Substitutions in a minibinder against an actinomycete protein

The target was a chitin-binding type-3 domain-containing protein from Actinomycetes.

Target sequence: MYFTATGLPEGATATFTPLSVESGESSRLTIATSATTPEGTYTITVTGTGTDTSHTATYTLTVTSGSPGGCGDLPAWEAARAYVPNDEVSHNGHKWKSTWYSTGAEPGHPNSWAVWQDLGAC

Starting binder sequence: SDDDRVTIFIDLAEVEDENGDLYLDPTRVTAEADGEPVPLKVLRRTPDSMVVKVVASNGRVVTLEPDLN

Co-folded model of the target and the binder:
């Protein structure tokens, strides 16, 4: 089975490793984007062509220069800022939710376990 | 010359469903940023599709939606 890909933006690449496989084997498609990849939404069509048949798989690639998921919309934790329950901040690559009043309690510090809830890496 | 590259890996294999019909499995997706594995955030999962969001450390967002049609 031979693989091809179409629909990639300029500045992005598609590489098949290997380019062809026998039936029941797999190939890895690598789609690489860079800082020069134009922002937008792109339809990537992957075609596997065999001796008797061909198959397609379609992917929608969206490239934006935007905030990370849950972290980019949150203010960074500040030591001098007073926090109240339900305030949310980012700190050290994690999203944190305040569970009690605090000032100067660093999220993730052992002494701050009771006032911050870790909502996960972002 | 630092690269803000996000790399998406898709394992492509011809598979056979229970009816003997052949297709490409679109759902085996992983991602790396600058050579480091990054987690995929699964936004939606159905038997035939999965929408994932990949966030690079520099704030670049790449979303890949497999489509079986």
């Amino acid at each position: 089975m031979y693989f091809t890909a179409t629909g990639l933006p300029e500045g992005a690449t598609a590489t098949f490793t290997p380019l062809s496989v026998e039936s029941g084997e797999s190939s890895r498609l690598t789609i690489a984007t860079s800082a020069t990849t134009p922002e937008g939404t792109y339809t990537i069509t992957v075609t596997g062509t065999g001796t008797d048949t061909s198959h397609t798989a379609t992917y929608t690639l969206t490239v934006t220069s935007g905030s990370p998921g849950g972290c980019g919309d949150l203010p960074a934790w500040e030591a001098a800022r007073a926090y109240v329950p339900n305030d949310e901040v980012s700190h050290n690559g994690h999203k944190w939710k305040s569970t009690w009043y605090s000032t100067g309690a660093e999220p993730g510090h052992p002494n701050s376990w009771a006032v911050w809830q870790d909502l996960g890496a972002c | 010359s630092d690269d803000d590259r996000v790399t998406i890996f898709i394992d492509l294999a011809e598979v056979e469903d229970e009816n003997g019909d052949l297709y490409l499995d679109p759902t085996r997706v992983t991602a790396e940023a600058d050579g480091e594995p990054v987690p995929l955030k699964v936004l939606r999962r159905t038997p035939d599709s999965m929408v994932v969001k990949v966030v690079a450390s520099n704030g670049r967002v790449v979303t890949l939606e497999p489509d079986l049609n």

All structures and effects on binding described here were predicted by computation, and none was measured in a laboratory.

Y23I+R60N was predicted to weaken binding relative to the starting design. Binder Y23 had only grazed target H55, whereas R60 had hydrogen-bonded to the backbone of target A35. The variant could not be placed reliably on the target, so the loss of the arginine's bond was only a possible explanation.

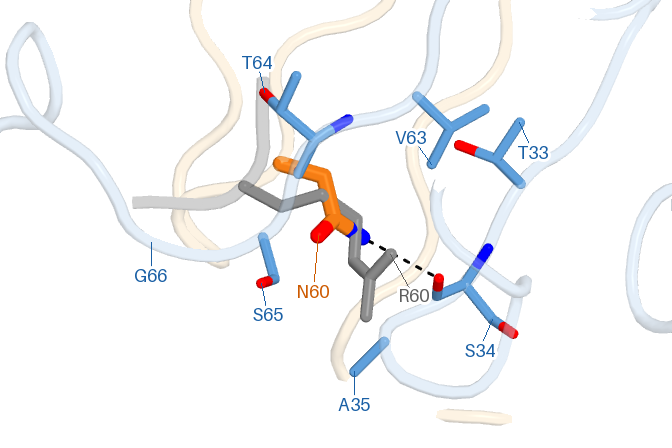
R60N near target S34, A35 and T64, with the old side chain in gray, the new one in orange and target residues in blue. These views use one predicted model apiece and draw its polar contacts as dashes; a bond that most other predictions lack is treated as absent in the text.

L22Y+K41H+E65R was predicted to strengthen binding and became the current lead. Y22 kept the leucine's packing and backbone hydrogen bond with target H55, R65 kept the main-chain pairing with target T60, and position 41 made no lasting contact either way. An aromatic ring might suit the histidine, but the unchanged contacts did not explain the gain.

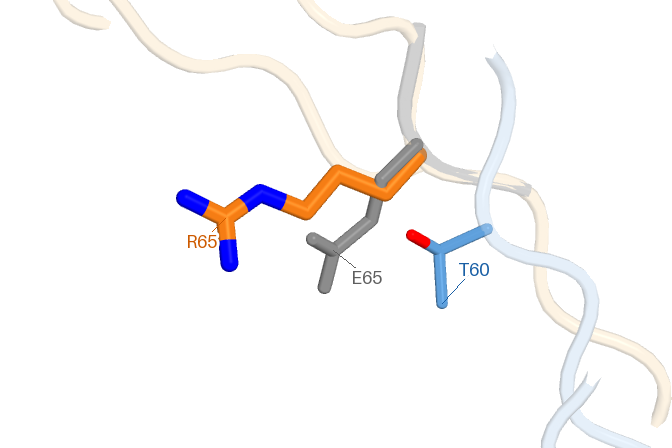
E65R beside target T60.

R5P+V6P+D11E ranked far lower than the current lead and gave no dependable model of the complex. V6 had paired its backbone with target T33, and D11 had formed a salt bridge with target R28. Proline lacks an amide hydrogen and restricts the main chain, so consecutive prolines probably disrupted pairing at the start of the binder's first strand.

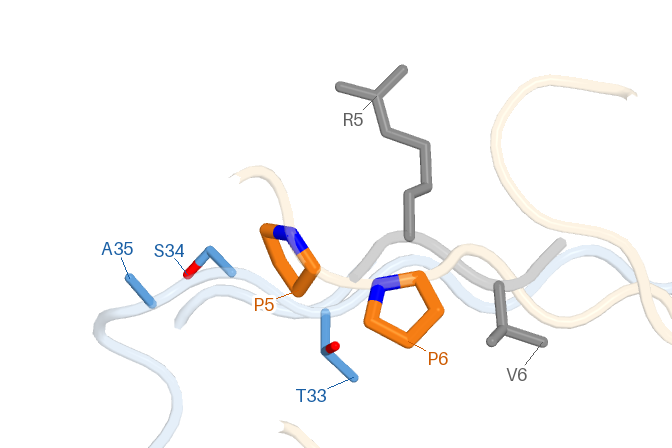
R5P+V6P with target T33, S34 and A35.

With V6I+D67P, predicted binding was reduced. I6 preserved the backbone bonds to target T33. P67 lay against target A57, T58 and Y59 but gave up the aspartate's main-chain bond to T58. Elsewhere, binder E14 and Y22 lost their hydrogen bonds to target H55, and a new salt bridge from binder R45 to target D87 apparently did not compensate.

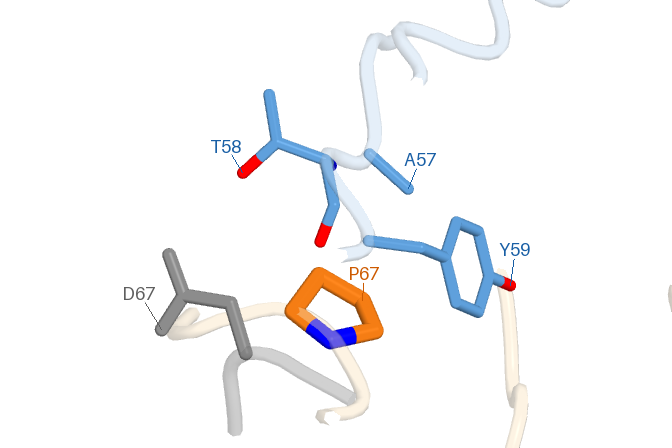
D67P by target A57, T58 and Y59, with the old binder superimposed on the new pose.

A13R+V61S+P66M brought a predicted gain and was carried forward. S61 retained the backbone pairing with target T64 and added a hydrogen bond to it, as a hydroxyl beside a threonine can. Position 13 moved its packing from target S26 to G24, M66 stayed on target Y59, and binder I10 picked up target I31. No single substitution could be credited.

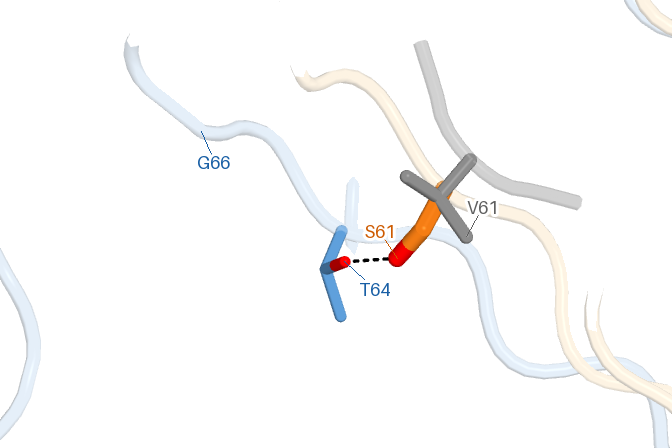
V61S with target T64 and G66.

R65N+M66V was predicted to diminish binding. The backbone bond from position 65 to target T60 survived, as did the packing of position 66 on target Y59. Farther away, binder I10 lost target I31, and E14 left target H55 for S23 and G24. Asparagine's weak preference for strands or valine's shorter reach may have mattered, though the local contacts showed no clear cause.

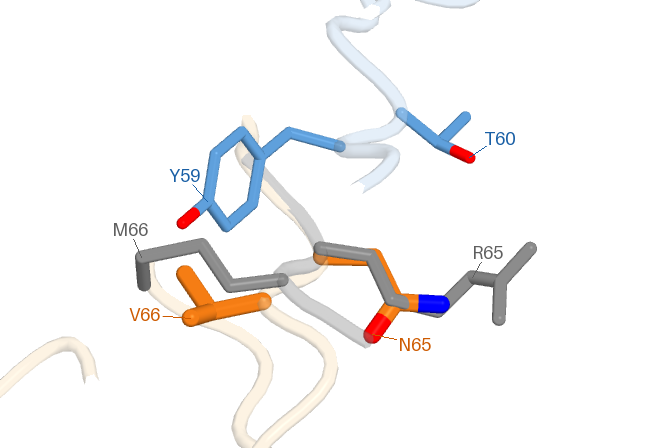
R65N+M66V by target Y59 and T60, with the old binder superimposed on the new pose.

N58W+R60N produced a large predicted loss, and no reliable binding mode emerged. N58 had only brushed target G66 and S67, while R60 had hydrogen-bonded to the backbone of target S34 and T37. Both designs containing R60N had now lost a well-defined pose, suggesting that this target loop needed arginine's reach, although neither tested the substitution alone.

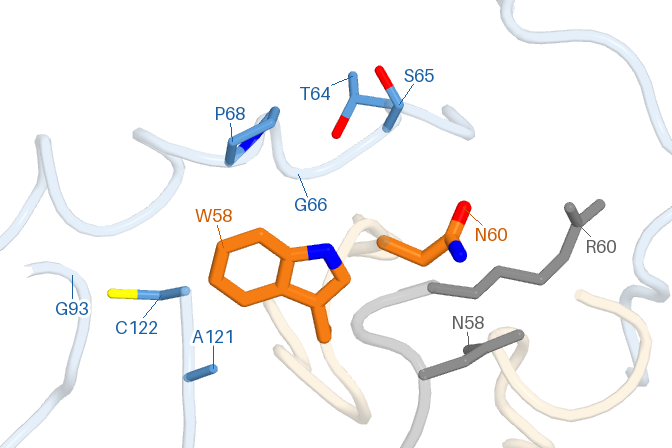
N58W+R60N near target T64, S65, G66 and P68.

For D11A+R13F, predicted binding was sharply reduced. Alanine removed the salt bridge to target R28, and F13 traded the arginine's packing on target G24 for a glancing contact with E25 and S26. The binder shifted, with its E14 leaving target H55 and its Y22 meeting target M1, F3 and V46. The lost charge pair may have helped hold the first strand in place.

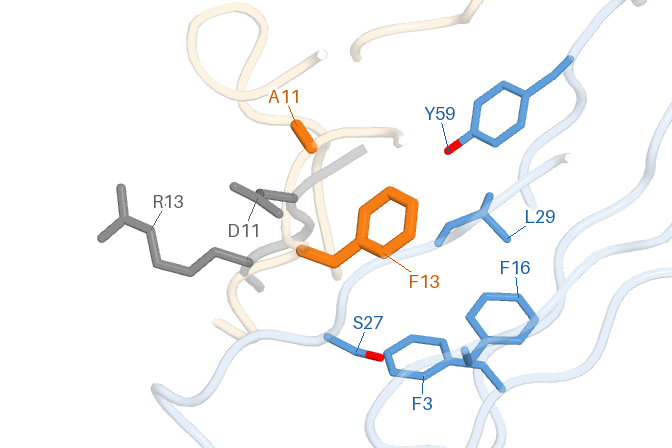
D11A+R13F with target F3, F16, S27 and L29, the old binder superimposed on the new pose.

I8E+F9W+M66V ranked far lower, and its placement was too uncertain to read new contacts. I8 had paired with the backbone of target I31, F9 had rested on target R28 and T30, and M66 on target Y59. A charge near the hydrophobic I31 was a plausible cause, but the bulkier tryptophan or shorter valine could have contributed.

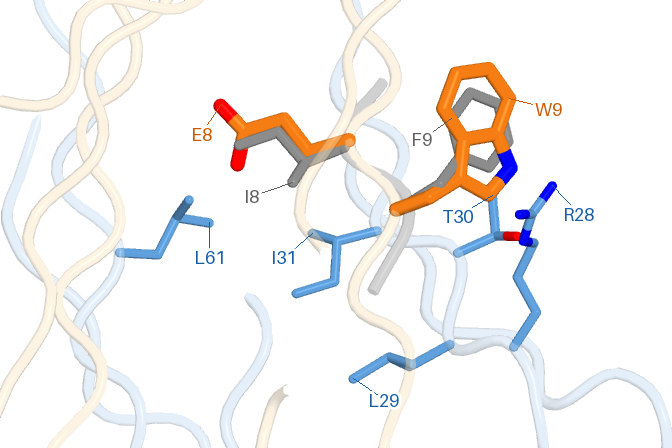
I8E+F9W by target R28, T30 and I31, with the variant superimposed on the earlier design's pose.

E14L+D67P was predicted to boost binding and became the current lead. E14 had contacted target M1 and H55. Leucine instead nestled against target M1, V21 and S23 while its backbone bonded to G24 and E25, extending the strand pairing. P67 again gave up the bond to target T58 and touched Y59. Since D67P had earlier accompanied a predicted loss, leucine in this partly hydrophobic patch seemed the likelier source of the gain.

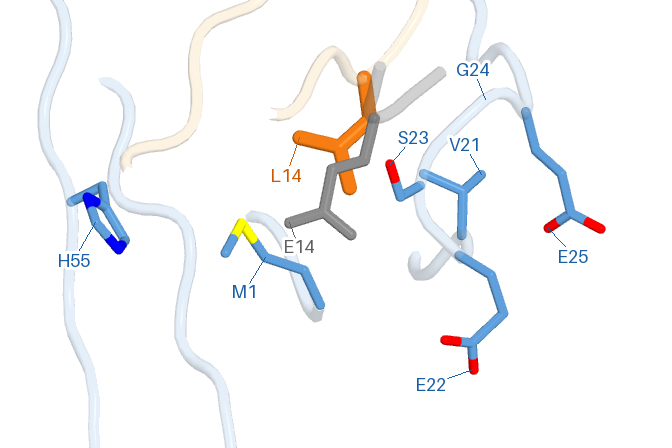
E14L among target M1, V21, S23, G24, E25 and H55.

A predicted loss followed from L14D+Y22F+S61T. D14 kept the backbone bonds but no longer packed against target V21 and S23. F22 held target H55 and lost M1, while T61 lacked serine's additional hydrogen bond to target T64. Every substitution shed a contact, and a carboxylate probably suited the nonpolar surroundings of position 14 poorly.

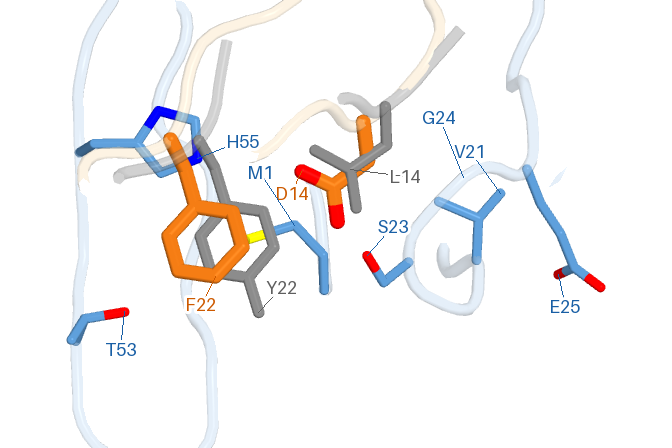
L14D+Y22F with target M1, V21, S23 and H55.

With S1G+D3Y, predicted binding was improved, and this design took over as the current lead. Neither position, in the binder's N-terminal loop, made a persistent target contact before or after. The only contact change was that binder L12 lost target F16, so the interface offered no explanation.

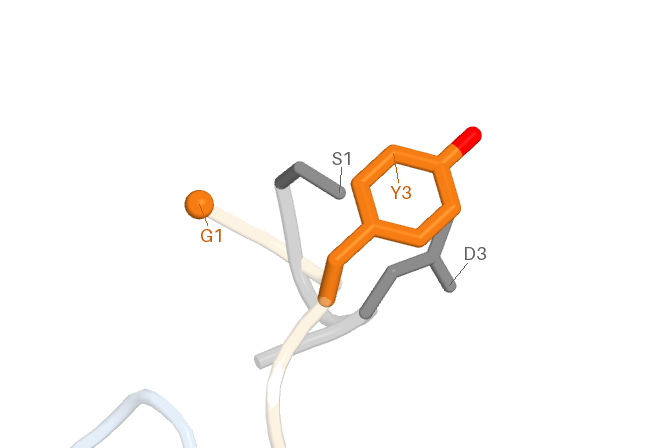
S1G+D3Y, with no target residue near enough to be drawn.

L14F+R65D was predicted to weaken binding greatly. F14 retained the leucine's contacts and added target E22, and D65 still paired with target T60, so lost contacts did not account for it. The ring may have been too bulky for its site, or aspartate, a poor strand former, may have destabilized the binder's fifth strand.

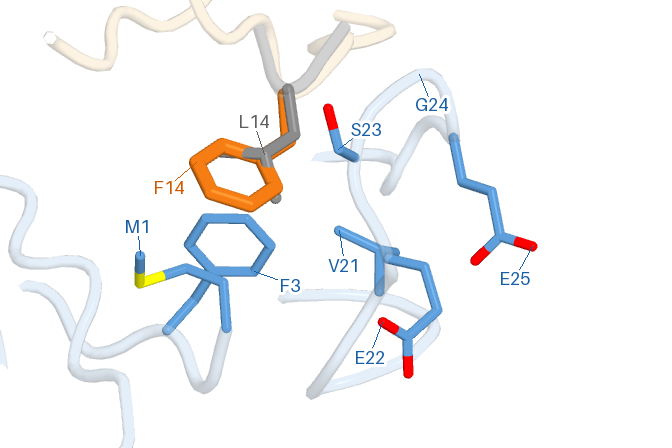
L14F among target M1, V21, E22 and S23.

D21Q+Y22H+L24M ranked lower than the current lead. Q21 lost a marginal contact with target H55. H22 stayed on target M1 but replaced its packing against H55 with a backbone hydrogen bond, and M24 touched target F3 as leucine had. The smaller, more polar ring at position 22 perhaps covered this surface less well.

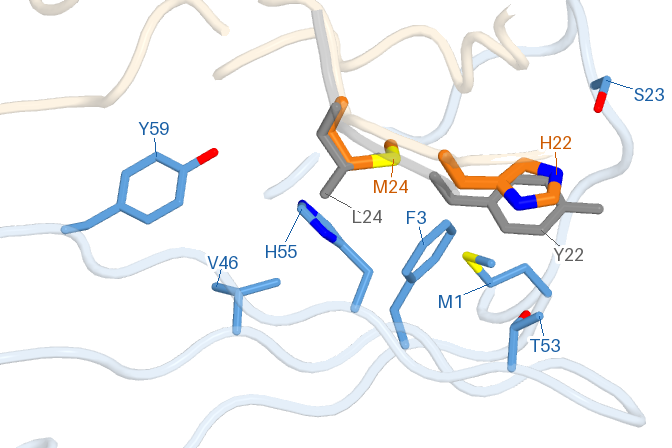
Y22H+L24M with target M1, F3 and H55.

D11E+L12F+R13Y left predicted binding essentially unchanged and was not kept. F12 preserved the backbone bond to target S27 and spread its packing beyond L29 to neighbors including the aromatic F3 and F16. E11 touched target R28 without the salt bridge, and Y13 lay on target E25 and S26 instead of G24. Broader packing may have offset the lost charge pair.

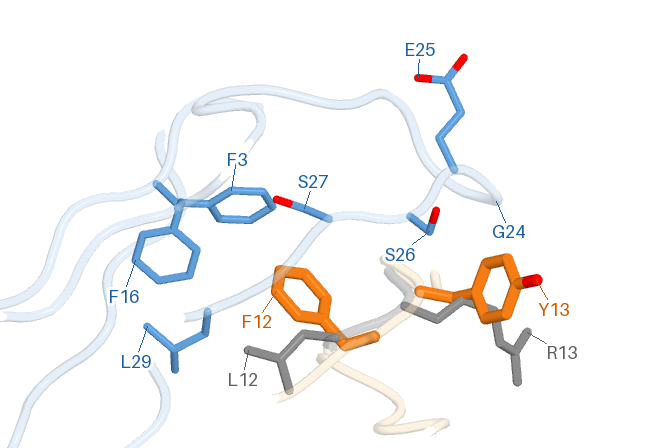
L12F+R13Y near target F3, F16, E25, S26 and L29.

V6I+D11E+H41E ranked about level with the current lead, which stayed in place. I6 maintained the backbone bonds to target T33, position 41 still had no stable contact, and E11 again exchanged the salt bridge for simple packing on target R28. The bridge itself therefore seemed dispensable when the side chain still reached that arginine.

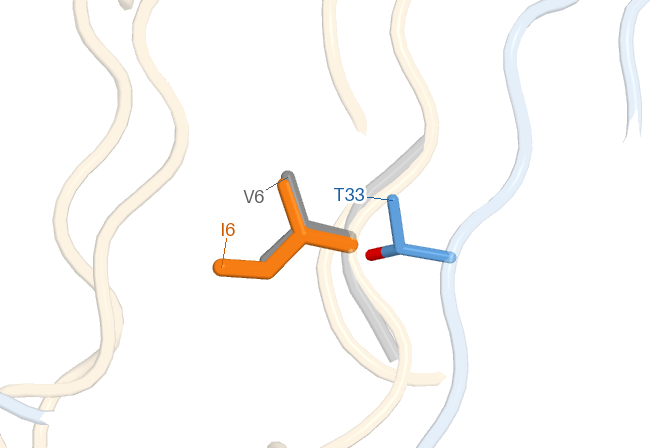
V6I beside target T33.

V6H+N58Y+V62Y made no appreciable difference to predicted binding and was not adopted. H6 kept the backbone bonds to target T33, and both H6 and Y58 packed against target A35. Y62 turned valine's faint contacts into a hydrogen bond to target T33 and packing on L61 and V63. Meanwhile binder T7 lost target A32 and S61 lost its extra bond to target T64, possibly cancelling any benefit.

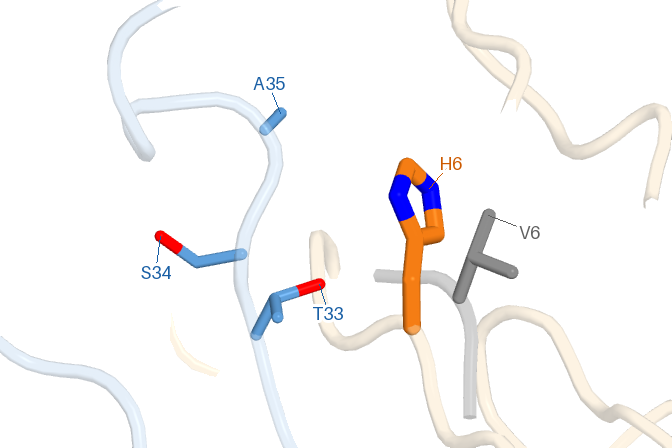
V6H with target T33, S34 and A35.

After I8L+S61V+R65E, predicted binding was about the same, and the current lead stood. Backbone pairing with target I31, T64 and T60 persisted, though serine's extra bond to T64 disappeared. Positions 61 and 65 had returned to their starting residues at no evident cost, which argued against either the hydroxyl or the positive charge being essential.

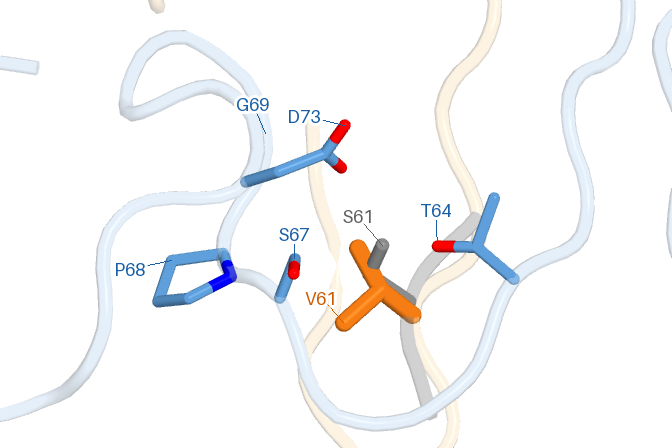
S61V near target T64, S67 and P68.

L12K+R13S+D21K was predicted to diminish binding substantially. K12 kept the backbone bond to target S27 but lost the packing on L29. S13 no longer rested on target G24, and K21 lost a slight contact with target H55. Since leucine and phenylalanine had both been accommodated at position 12, a charge in that hydrophobic site was the likeliest cause.

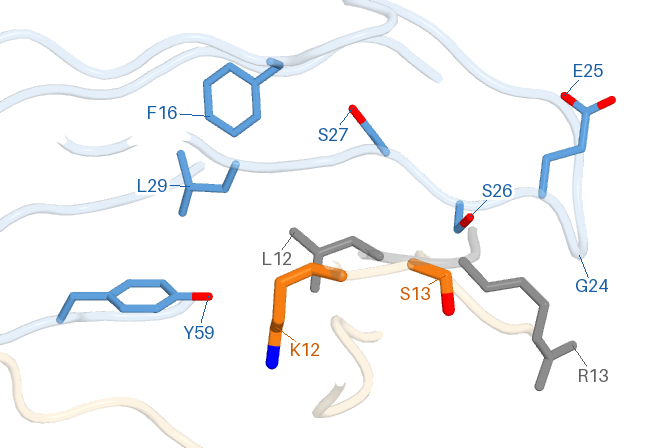
L12K+R13S with target F16, G24, S27 and L29.

The best design overall was the one reached with S1G+D3Y, which carried S1G+D3Y+A13R+E14L+L22Y+K41H+V61S+E65R+P66M+D67P in all. It ranked far higher than the starting design, and its interface was predicted with confidence.

Final binder sequence: GDYDRVTIFIDLRLVEDENGDYYLDPTRVTAEADGEPVPLHVLRRTPDSMVVKVVASNGRSVTLRMPLN

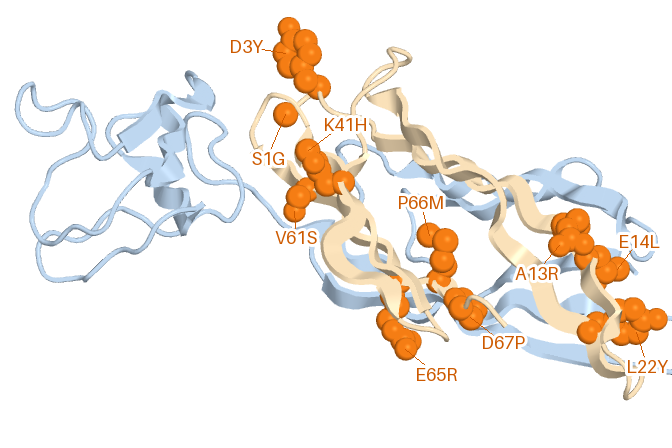
The whole final complex, with the target in pale blue, the binder in pale orange and side chains that differ from the start as orange spheres.

The predictions favored a binder that paired its backbone with two target strands. Binder positions 6, 8, 10, 12 and 14 ran along the target from T33 to G24, and positions 61, 63 and 65 ran along target T64, T62 and T60. They also favored hydrophobic side chains along the first stretch: isoleucine or leucine at 8, isoleucine at 10 (never varied), leucine or phenylalanine at 12 against target L29, and leucine at 14 against target M1 and V21. Around these, the preferred designs had an acidic residue at 11 beside target R28, tyrosine at 22 on target M1 and H55, arginine at 60 reaching the target loop around A35, and methionine at 66 on target Y59.

The predictions disfavored prolines at binder positions 5 and 6, a charge at 8 or 12, alanine at 11, aspartate or phenylalanine at 14, asparagine at 60, asparagine or aspartate at 65, and valine at 66. Each was tested alongside other substitutions, so these preferences remained inferences. Extra contacts from larger side chains were not enough for a predicted gain, and the better designs combined extensive strand pairing with nonpolar side chains that fitted their sites.